Mutating a nanobody against ribosomal protein bS20

The target is small ribosomal subunit protein bS20 from Planctomycetota.

Target sequence: MRQDKKRHARNKWRKQRVRLQTRAFSEAVRTKDVKGAEEEFRKLCSILDKVSSTSTMHKNTAARKKSRLAAHLKALRAA

Starting nanobody, numbered sequentially along the chain: EVQLVESGGGLVQAGDSLRLSCTASGRTSSIGSMAWFRQAPGKEREFVSVINWKIGSTDYADSVRGRFSISADSAKNTVYLQMNSLKPEDTAVYYCAVSSRYVIFPGDFEDEVDHWGQGTQVTVSS

Computed backbone of the complex, before any changes:
Amino acid sequence: MRQDKKRHARNKWRKQRVRLQTRAFSEAVRTKDVKGAEEEFRKLCSILDKVSSTSTMHKNTAARKKSRLAAHLKALRAA
Amino acid sequence: EVQLVESGGGLVQAGDSLRLSCTASGRTSSIGSMAWFRQAPGKEREFVSVINWKIGSTDYADSVRGRFSISADSAKNTVYLQMNSLKPEDTAVYYCAVSSRYVIFPGDFEDEVDHWGQGTQVTVSS
């Protein structure tokens, strides 16, 4: 029980970091801030690498998320 | 504050097509994206497709990619889901969803939904 609560809290914190950084990237894309989106992209990829080194996220999941991020940035640059 | 009205569901045969519609009304100026989710009996609701309102970029669940197509008519605040080559496993209640955020990770998007539609039943018989 106590071990499960600690694991849940760490996983929630890691997921929150990803969510907050995703929102930052999303807002830069929505406002067509290309330079901002590039900076938030780099930060989010770093967080995904760190989180995928833990039990919270599998490395294959992180790779797929990074691929989707790159696609969004490419679409923004072409718009 | 935003209201969503879905239509277009029904009973069809495997291989048939259906087109779902969802029209947003109310405070529509805050729409960032609109999406379709579905929930089969006894299963968790799952992402189907999304369109990002301003840029028009789209994404799809792997299970429907190549068969389903999402589009929008922003002048009518309406999103469409064209469903081709329907299979019995596509049987579900389909929900329209709206978010003020641009969708980045479709699998995590459900937590970002601001409003859900009432759902429309799609039944595909073998």

Every structure and binding effect described here is computed, and none is measured.

Q: Is S57N, in the binder's CDR2, likely to hurt the interaction with the target?

A: No, the predicted interaction stays about the same. Serine only grazes target H72, and so does asparagine. Exchanging small polar side chains at the edge of the interface seems to matter little, and the starting design is kept.

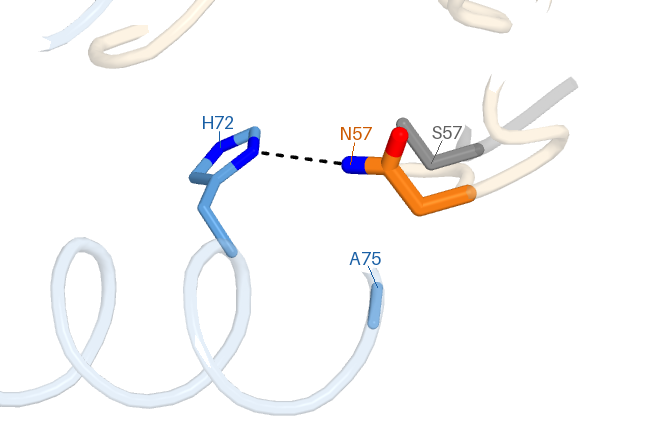
S57N is shown near target H72 and A75, with the old side chain in gray, the new one in orange and target residues in blue. These views use one predicted model apiece and draw its polar contacts as dashes; the text counts only contacts that most of the models share.

Q: Do Y102F and E112D, made together in CDR3, compromise recognition of the target?

A: No, predicted recognition is essentially unaffected. Like tyrosine, F102 lies against target V29 and R30 and hydrogen-bonds through its backbone to S26. The shorter D112 preserves the salt bridge that glutamate makes with target R23. The ring and the negative charge both survive, which probably explains the tie. Neither mutation is carried forward.

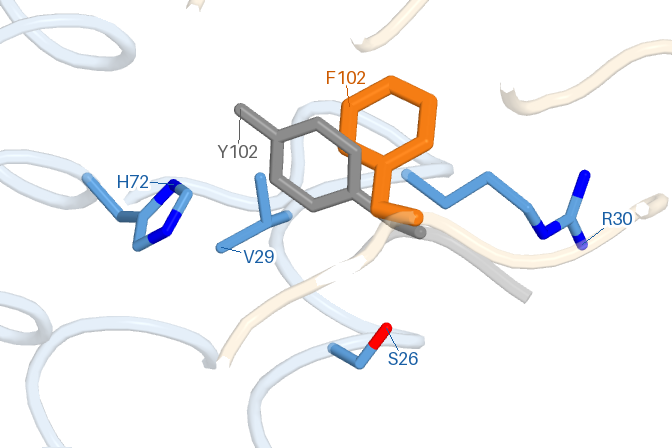
Y102F is shown with target S26, V29, R30 and H72.

Q: Is F105A, in CDR3, bad news for binding?

A: Yes, predicted binding suffers. The binder's F105 nestles among target T22, L44, K65 and L69, where the leucines and the hydrocarbon stem of the lysine offer a nonpolar surface. With alanine there is no reliable model of the complex. A methyl group probably leaves too much of this space empty, and F105 stays.

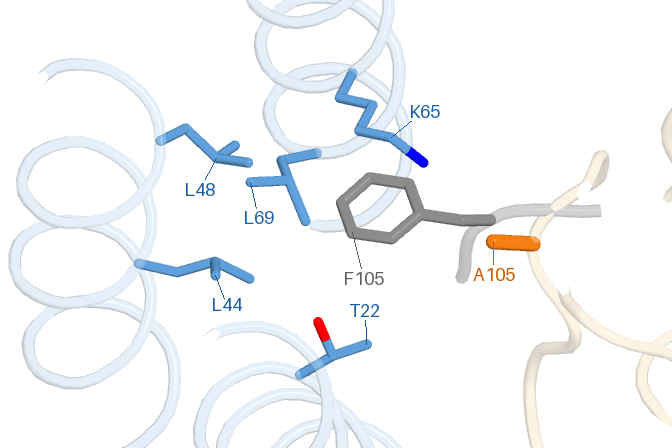
F105A is laid onto the earlier design's pose, beside target T22, L44, L48, K65 and L69.

Q: Is D59W, in CDR2, a neutral change as far as binding goes?

A: No, it is predicted to be detrimental. The binder's D59 forms a salt bridge with target R68. Tryptophan removes the charge and adds a bulky ring, and the binder's placement becomes uncertain. The lost pairing, crowding or both could be responsible. The mutation is dropped.

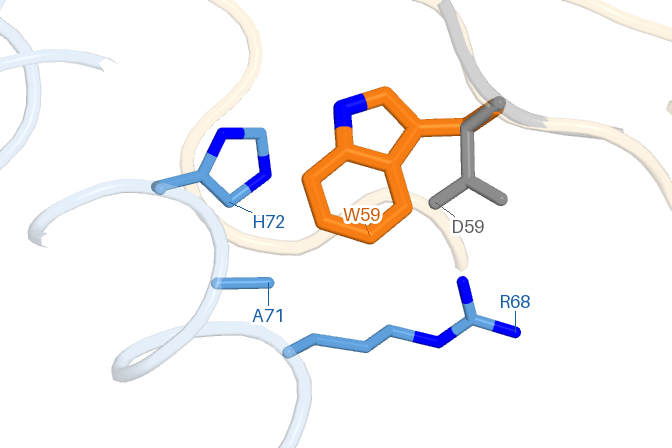
D59W is laid onto the earlier design's pose, beside target R68, A71 and H72.

Q: Does the I104T variant, altered in CDR3, bind more tightly or more loosely than the best design so far?

A: More loosely, according to the prediction. The binder's I104 presses against target T22, F25, S26 and H72, and its backbone hydrogen-bonds to H72. Threonine yields no dependable pose. It is branched like isoleucine but carries a hydroxyl, which may be costly to bury next to target F25. Isoleucine is retained.

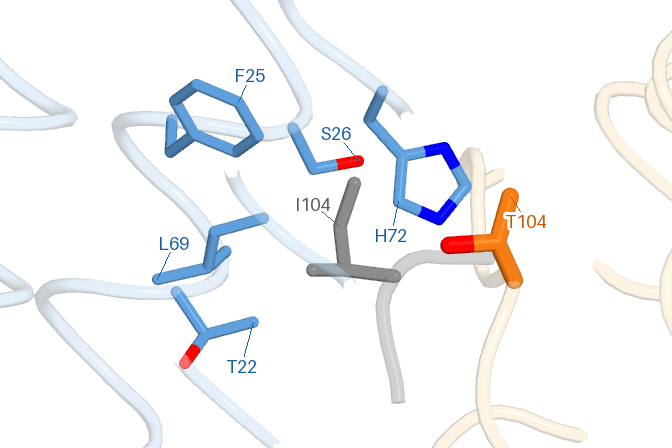
I104T is laid onto the earlier design's pose, beside target T22, F25, S26, L69 and H72.

Q: Is F105G likely to hurt the interaction with the target?

A: Yes, it is predicted to hurt. Glycine removes the whole side chain that rests on target T22, L44, K65 and L69, and it also makes the loop more flexible. The complex can no longer be modelled with confidence. As with alanine, the missing ring is the likely cause, and the variant is set aside.

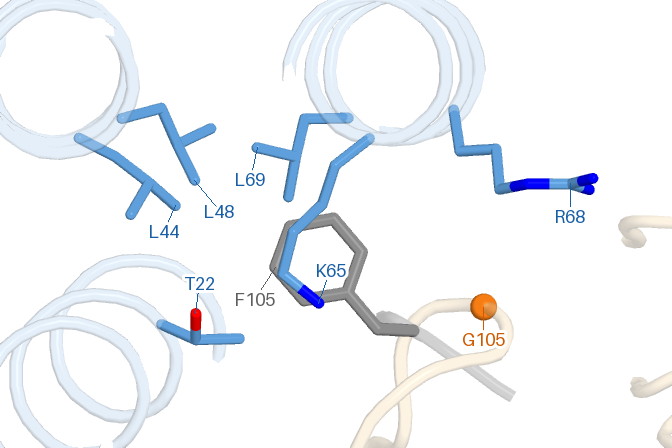
F105G is shown with target T22, L44, L48, K65, R68 and L69.

Q: Does F105H compromise recognition of the target?

A: Yes, predicted recognition is compromised, and no clear binding arrangement emerges. Histidine offers a flat ring, but a smaller and more polar one than phenylalanine's. It is presumably a poorer partner for target L44 and L69, so flatness alone appears insufficient. The starting design remains the best so far.

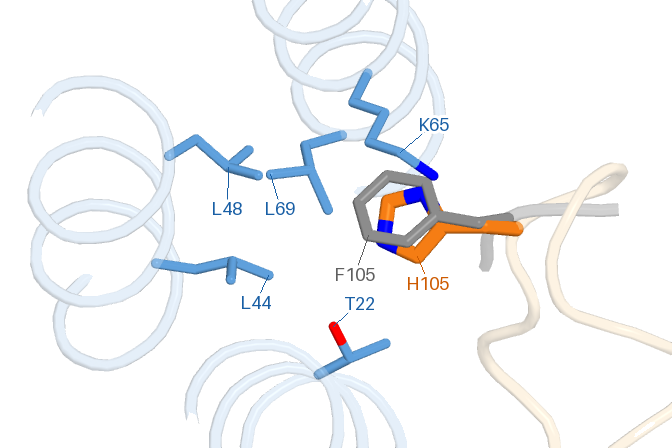
F105H is laid onto the earlier design's pose, beside target T22, L44, L48, K65 and L69.

Q: Is G107E, in CDR3, bad news for binding?

A: No, it is good news: predicted binding rises. Glycine has no consistent contact with the target, whereas glutamate forms a salt bridge with target K65. This part of the target is rich in lysine and arginine, so an added negative charge plausibly suits it. The G107E variant becomes the best design so far, and further mutations build on it.

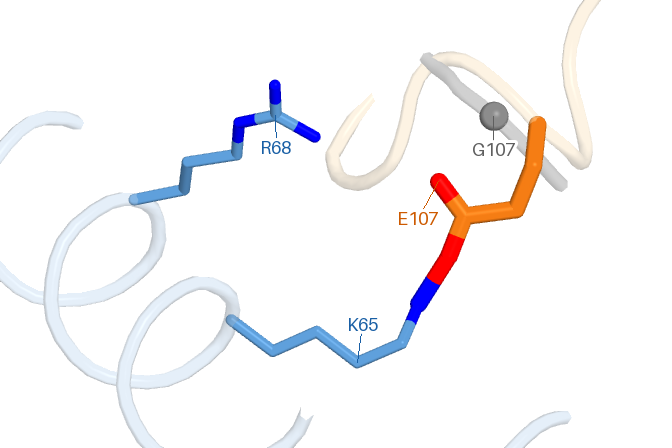
G107E is shown with target K65 and R68.

Q: Is F105Y a neutral change as far as binding goes?

A: Yes, it is predicted to be about neutral. Tyrosine keeps the packing against target T22 and K65, exchanges L44 and L69 for R68, and adds a hydrogen bond to the backbone of K65. The six-membered ring is preserved, and the new polar contact may offset the lost leucine contacts. With no clear gain, F105 stays.

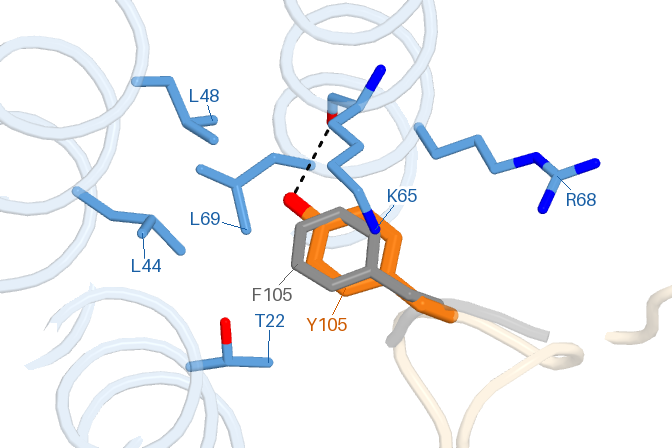
F105Y is shown with target T22, L44, L48, K65, R68 and L69.

Q: Does the F105I variant bind more tightly or more loosely than the best design so far?

A: It is expected to bind more loosely, and its position on the target is uncertain. Isoleucine is hydrophobic, but it is shorter than phenylalanine and branches close to the backbone. It probably cannot cover target T22, L44, K65 and L69 as the ring does, which suggests that shape matters too. It is not adopted.

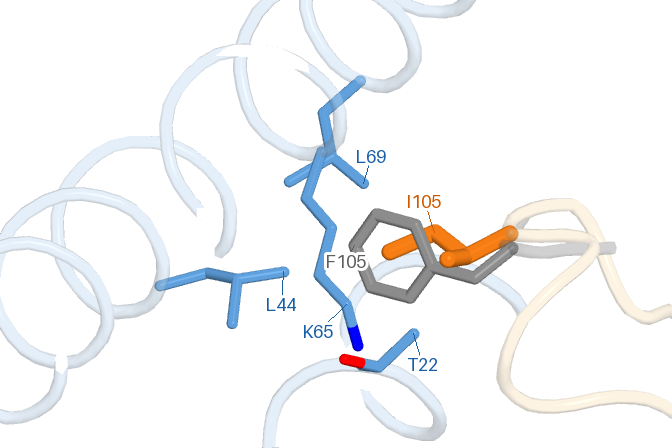
F105I is shown with target T22, L44, K65 and L69.

Q: Is F105K likely to hurt the interaction with the target?

A: Yes, the predicted loss is large, and no trustworthy pose is found. Lysine replaces the ring with a flexible chain ending in a positive charge. In the old arrangement, that charge would sit near the target's leucines and its own K65. Burying a charge beside a like charge could explain the size of the drop. The variant is discarded.

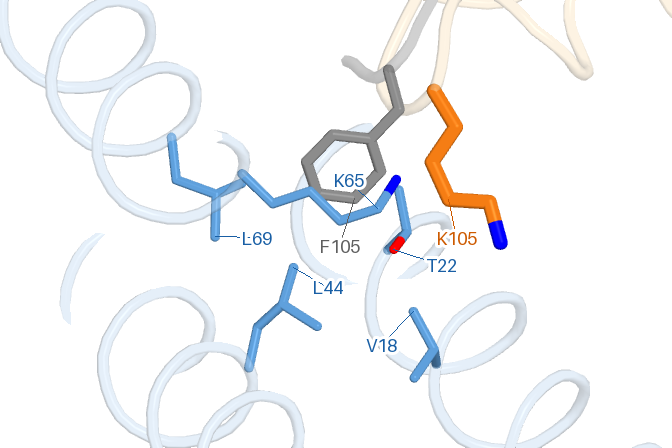
F105K is laid onto the earlier design's pose, beside target V18, T22, L44, K65 and L69.

Q: Do F105W and P106W, made together in CDR3, compromise recognition of the target?

A: Yes, recognition is predicted to weaken. Beforehand, the binder's F105 occupies its nonpolar site and P106 leans on target R68. With tryptophan at both positions, the model settles on no convincing complex. The adjacent large rings may crowd the site or reshape the loop, but this variant cannot assign the loss to either mutation. The pair is dropped.

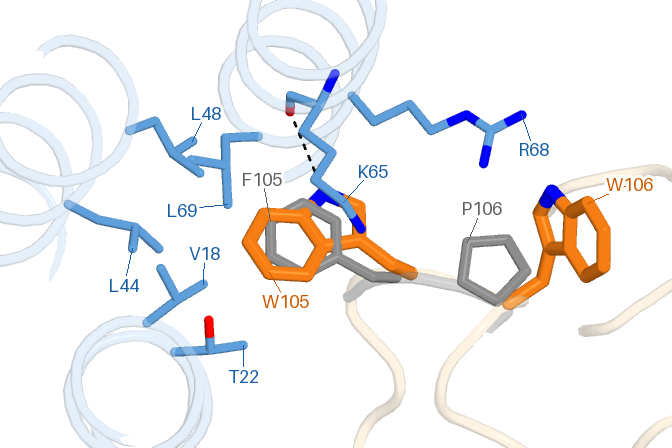
F105W and P106W are shown with target V18, T22, L44, L48, K65, R68 and L69.

Q: Is Y102R bad news for binding?

A: Yes, predicted binding suffers greatly. The binder's tyrosine covers target V29 and R30 while its backbone bonds to S26, and with arginine the binder cannot be placed reliably. Phenylalanine is tolerated here in the earlier paired variant, so losing the hydroxyl is an unlikely explanation. More probably the ring is missed and the positive charge is repelled by target R30. Y102 stays.

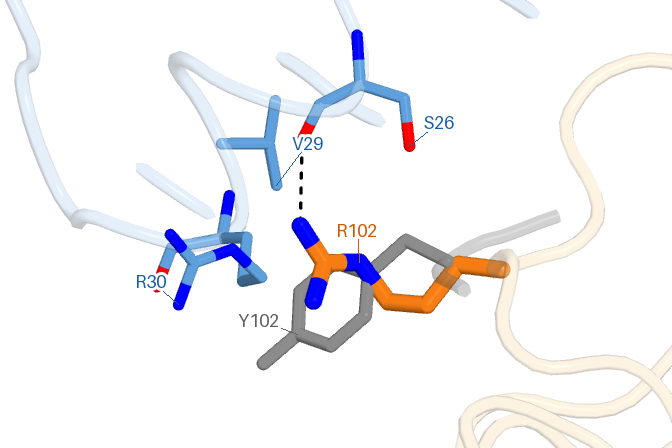
Y102R is shown with target S26, V29 and R30.

Q: Is I104V a neutral change as far as binding goes?

A: No, it brings a large predicted benefit. Valine keeps isoleucine's packing against target T22, F25, S26 and H72, along with the backbone hydrogen bond to H72. Elsewhere, binder I55 now rests on target K32, and binder Y102 gains a hydrogen bond to target H72.

The unchanged contacts at position 104 do not explain the gain, but a slightly smaller side chain may let the binder sit closer. Threonine is about the size of valine and fares worse, which suggests that the position must also stay nonpolar. I104V joins G107E in the best design so far.

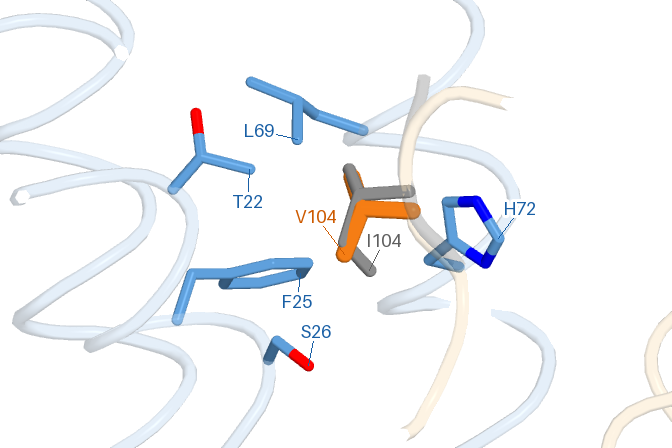
I104V is shown with target T22, F25, S26, L69 and H72.

Q: With P106W alone, does the variant bind more tightly or more loosely than the best design so far?

A: More tightly, by the prediction. Proline packs against target R68, while tryptophan only brushes it. Binder E107 loses its salt bridge to target K65, but positive charges also move apart: binder K54 from target R30, and binder framework residue R65 from target R68.

Reduced repulsion may help, though the contacts give no firm explanation. The result hints that F105W is the problem in the double tryptophan variant, but that variant also lacks I104V. P106W is carried forward.

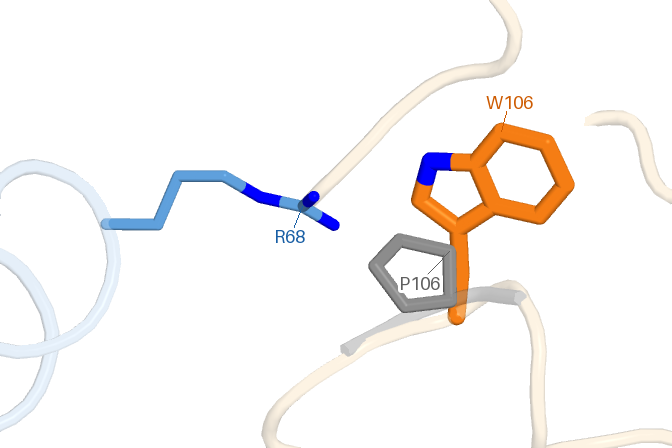
P106W is shown with target R68.

Q: Are N52R and S57T, made together in CDR2, likely to hurt the interaction with the target?

A: No, they are predicted to help. N52 hardly reaches target H72, whereas the longer arginine packs against it. T57, like serine, only skims target H72 and A75. Meanwhile, binder D59 loses its salt bridge with target R68, and binder V104 no longer packs against target T22.

Better coverage of H72 is a plausible benefit, but neither mutation is tested alone, so the credit belongs to the pair. The D59 salt bridge appears dispensable in this design. Both mutations enter the best design so far.

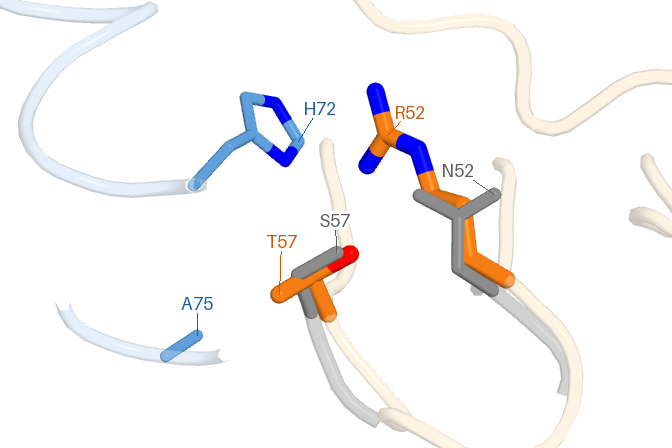
N52R and S57T are shown with target H72 and A75.

Q: Do V103I and F105Y, made together in CDR3, compromise recognition of the target?

A: No, predicted recognition is about the same. V103 has no stable target contact at this stage, and isoleucine makes only a glancing one with H72. Y105 keeps phenylalanine's packing on target T22, K65 and R68, gives up L69 and hydrogen-bonds to the backbone of K65. Binder V104 regains target T22. These small exchanges seem to balance, as with F105Y alone, and neither mutation is kept.

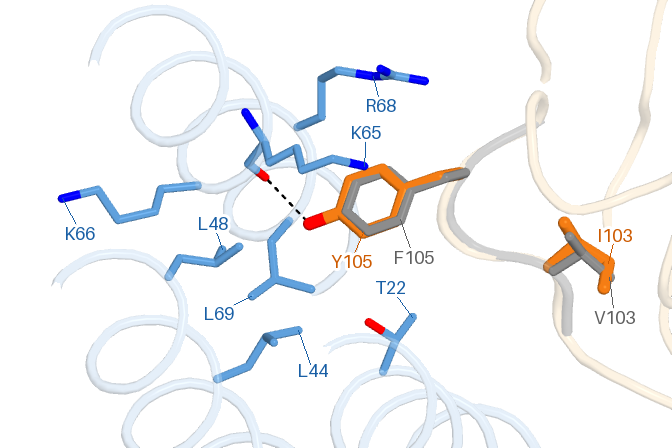
V103I and F105Y are shown with target T22, L44, L48, K65, K66, R68 and L69.

The best design overall carries N52R, S57T, I104V, P106W and G107E. It is predicted to bind far better than the starting nanobody, and its interface is modelled with confidence.

Final sequence: EVQLVESGGGLVQAGDSLRLSCTASGRTSSIGSMAWFRQAPGKEREFVSVIRWKIGTTDYADSVRGRFSISADSAKNTVYLQMNSLKPEDTAVYYCAVSSRYVVFWEDFEDEVDHWGQGTQVTVSS

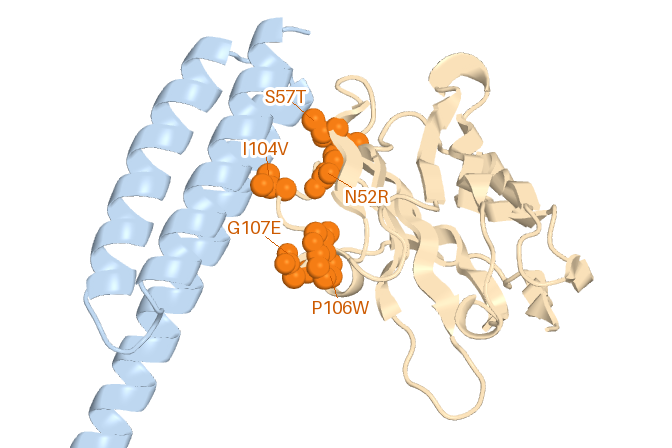
The whole final complex is shown with the target in pale blue, the binder in pale orange and the side chains that differ from the start as orange spheres.

The predictions favor a binder that lays nonpolar CDR3 side chains on the target's helical surface. Position 105 wants a six-membered aromatic ring, phenylalanine or tyrosine, against target T22, K65 and R68. Position 104 does best with valine, small and nonpolar, against target F25, S26 and H72. Position 102 suits an aromatic ring over target V29 and R30, and the final tyrosine also hydrogen-bonds to H72. Backbone hydrogen bonds from 102 to target S26 and from 104 to target H72 support this core.

Around it, the predictions favor acidic partners for the target's positive charges: in the final design, E107 pairs with target R68 and E112 with target R23. Tryptophan is favored at 106 beside F105, for unclear reasons. In CDR2, the R52 and T57 pair is favored, with R52 on target H72, while I55 covers target V29 and A75.

The changes to avoid, by these predictions, are positive charges at 102 or 105, which cost the most, along with small, branched or histidine side chains at 105, threonine at 104, tryptophan at 59, and tryptophans at 105 and 106 together.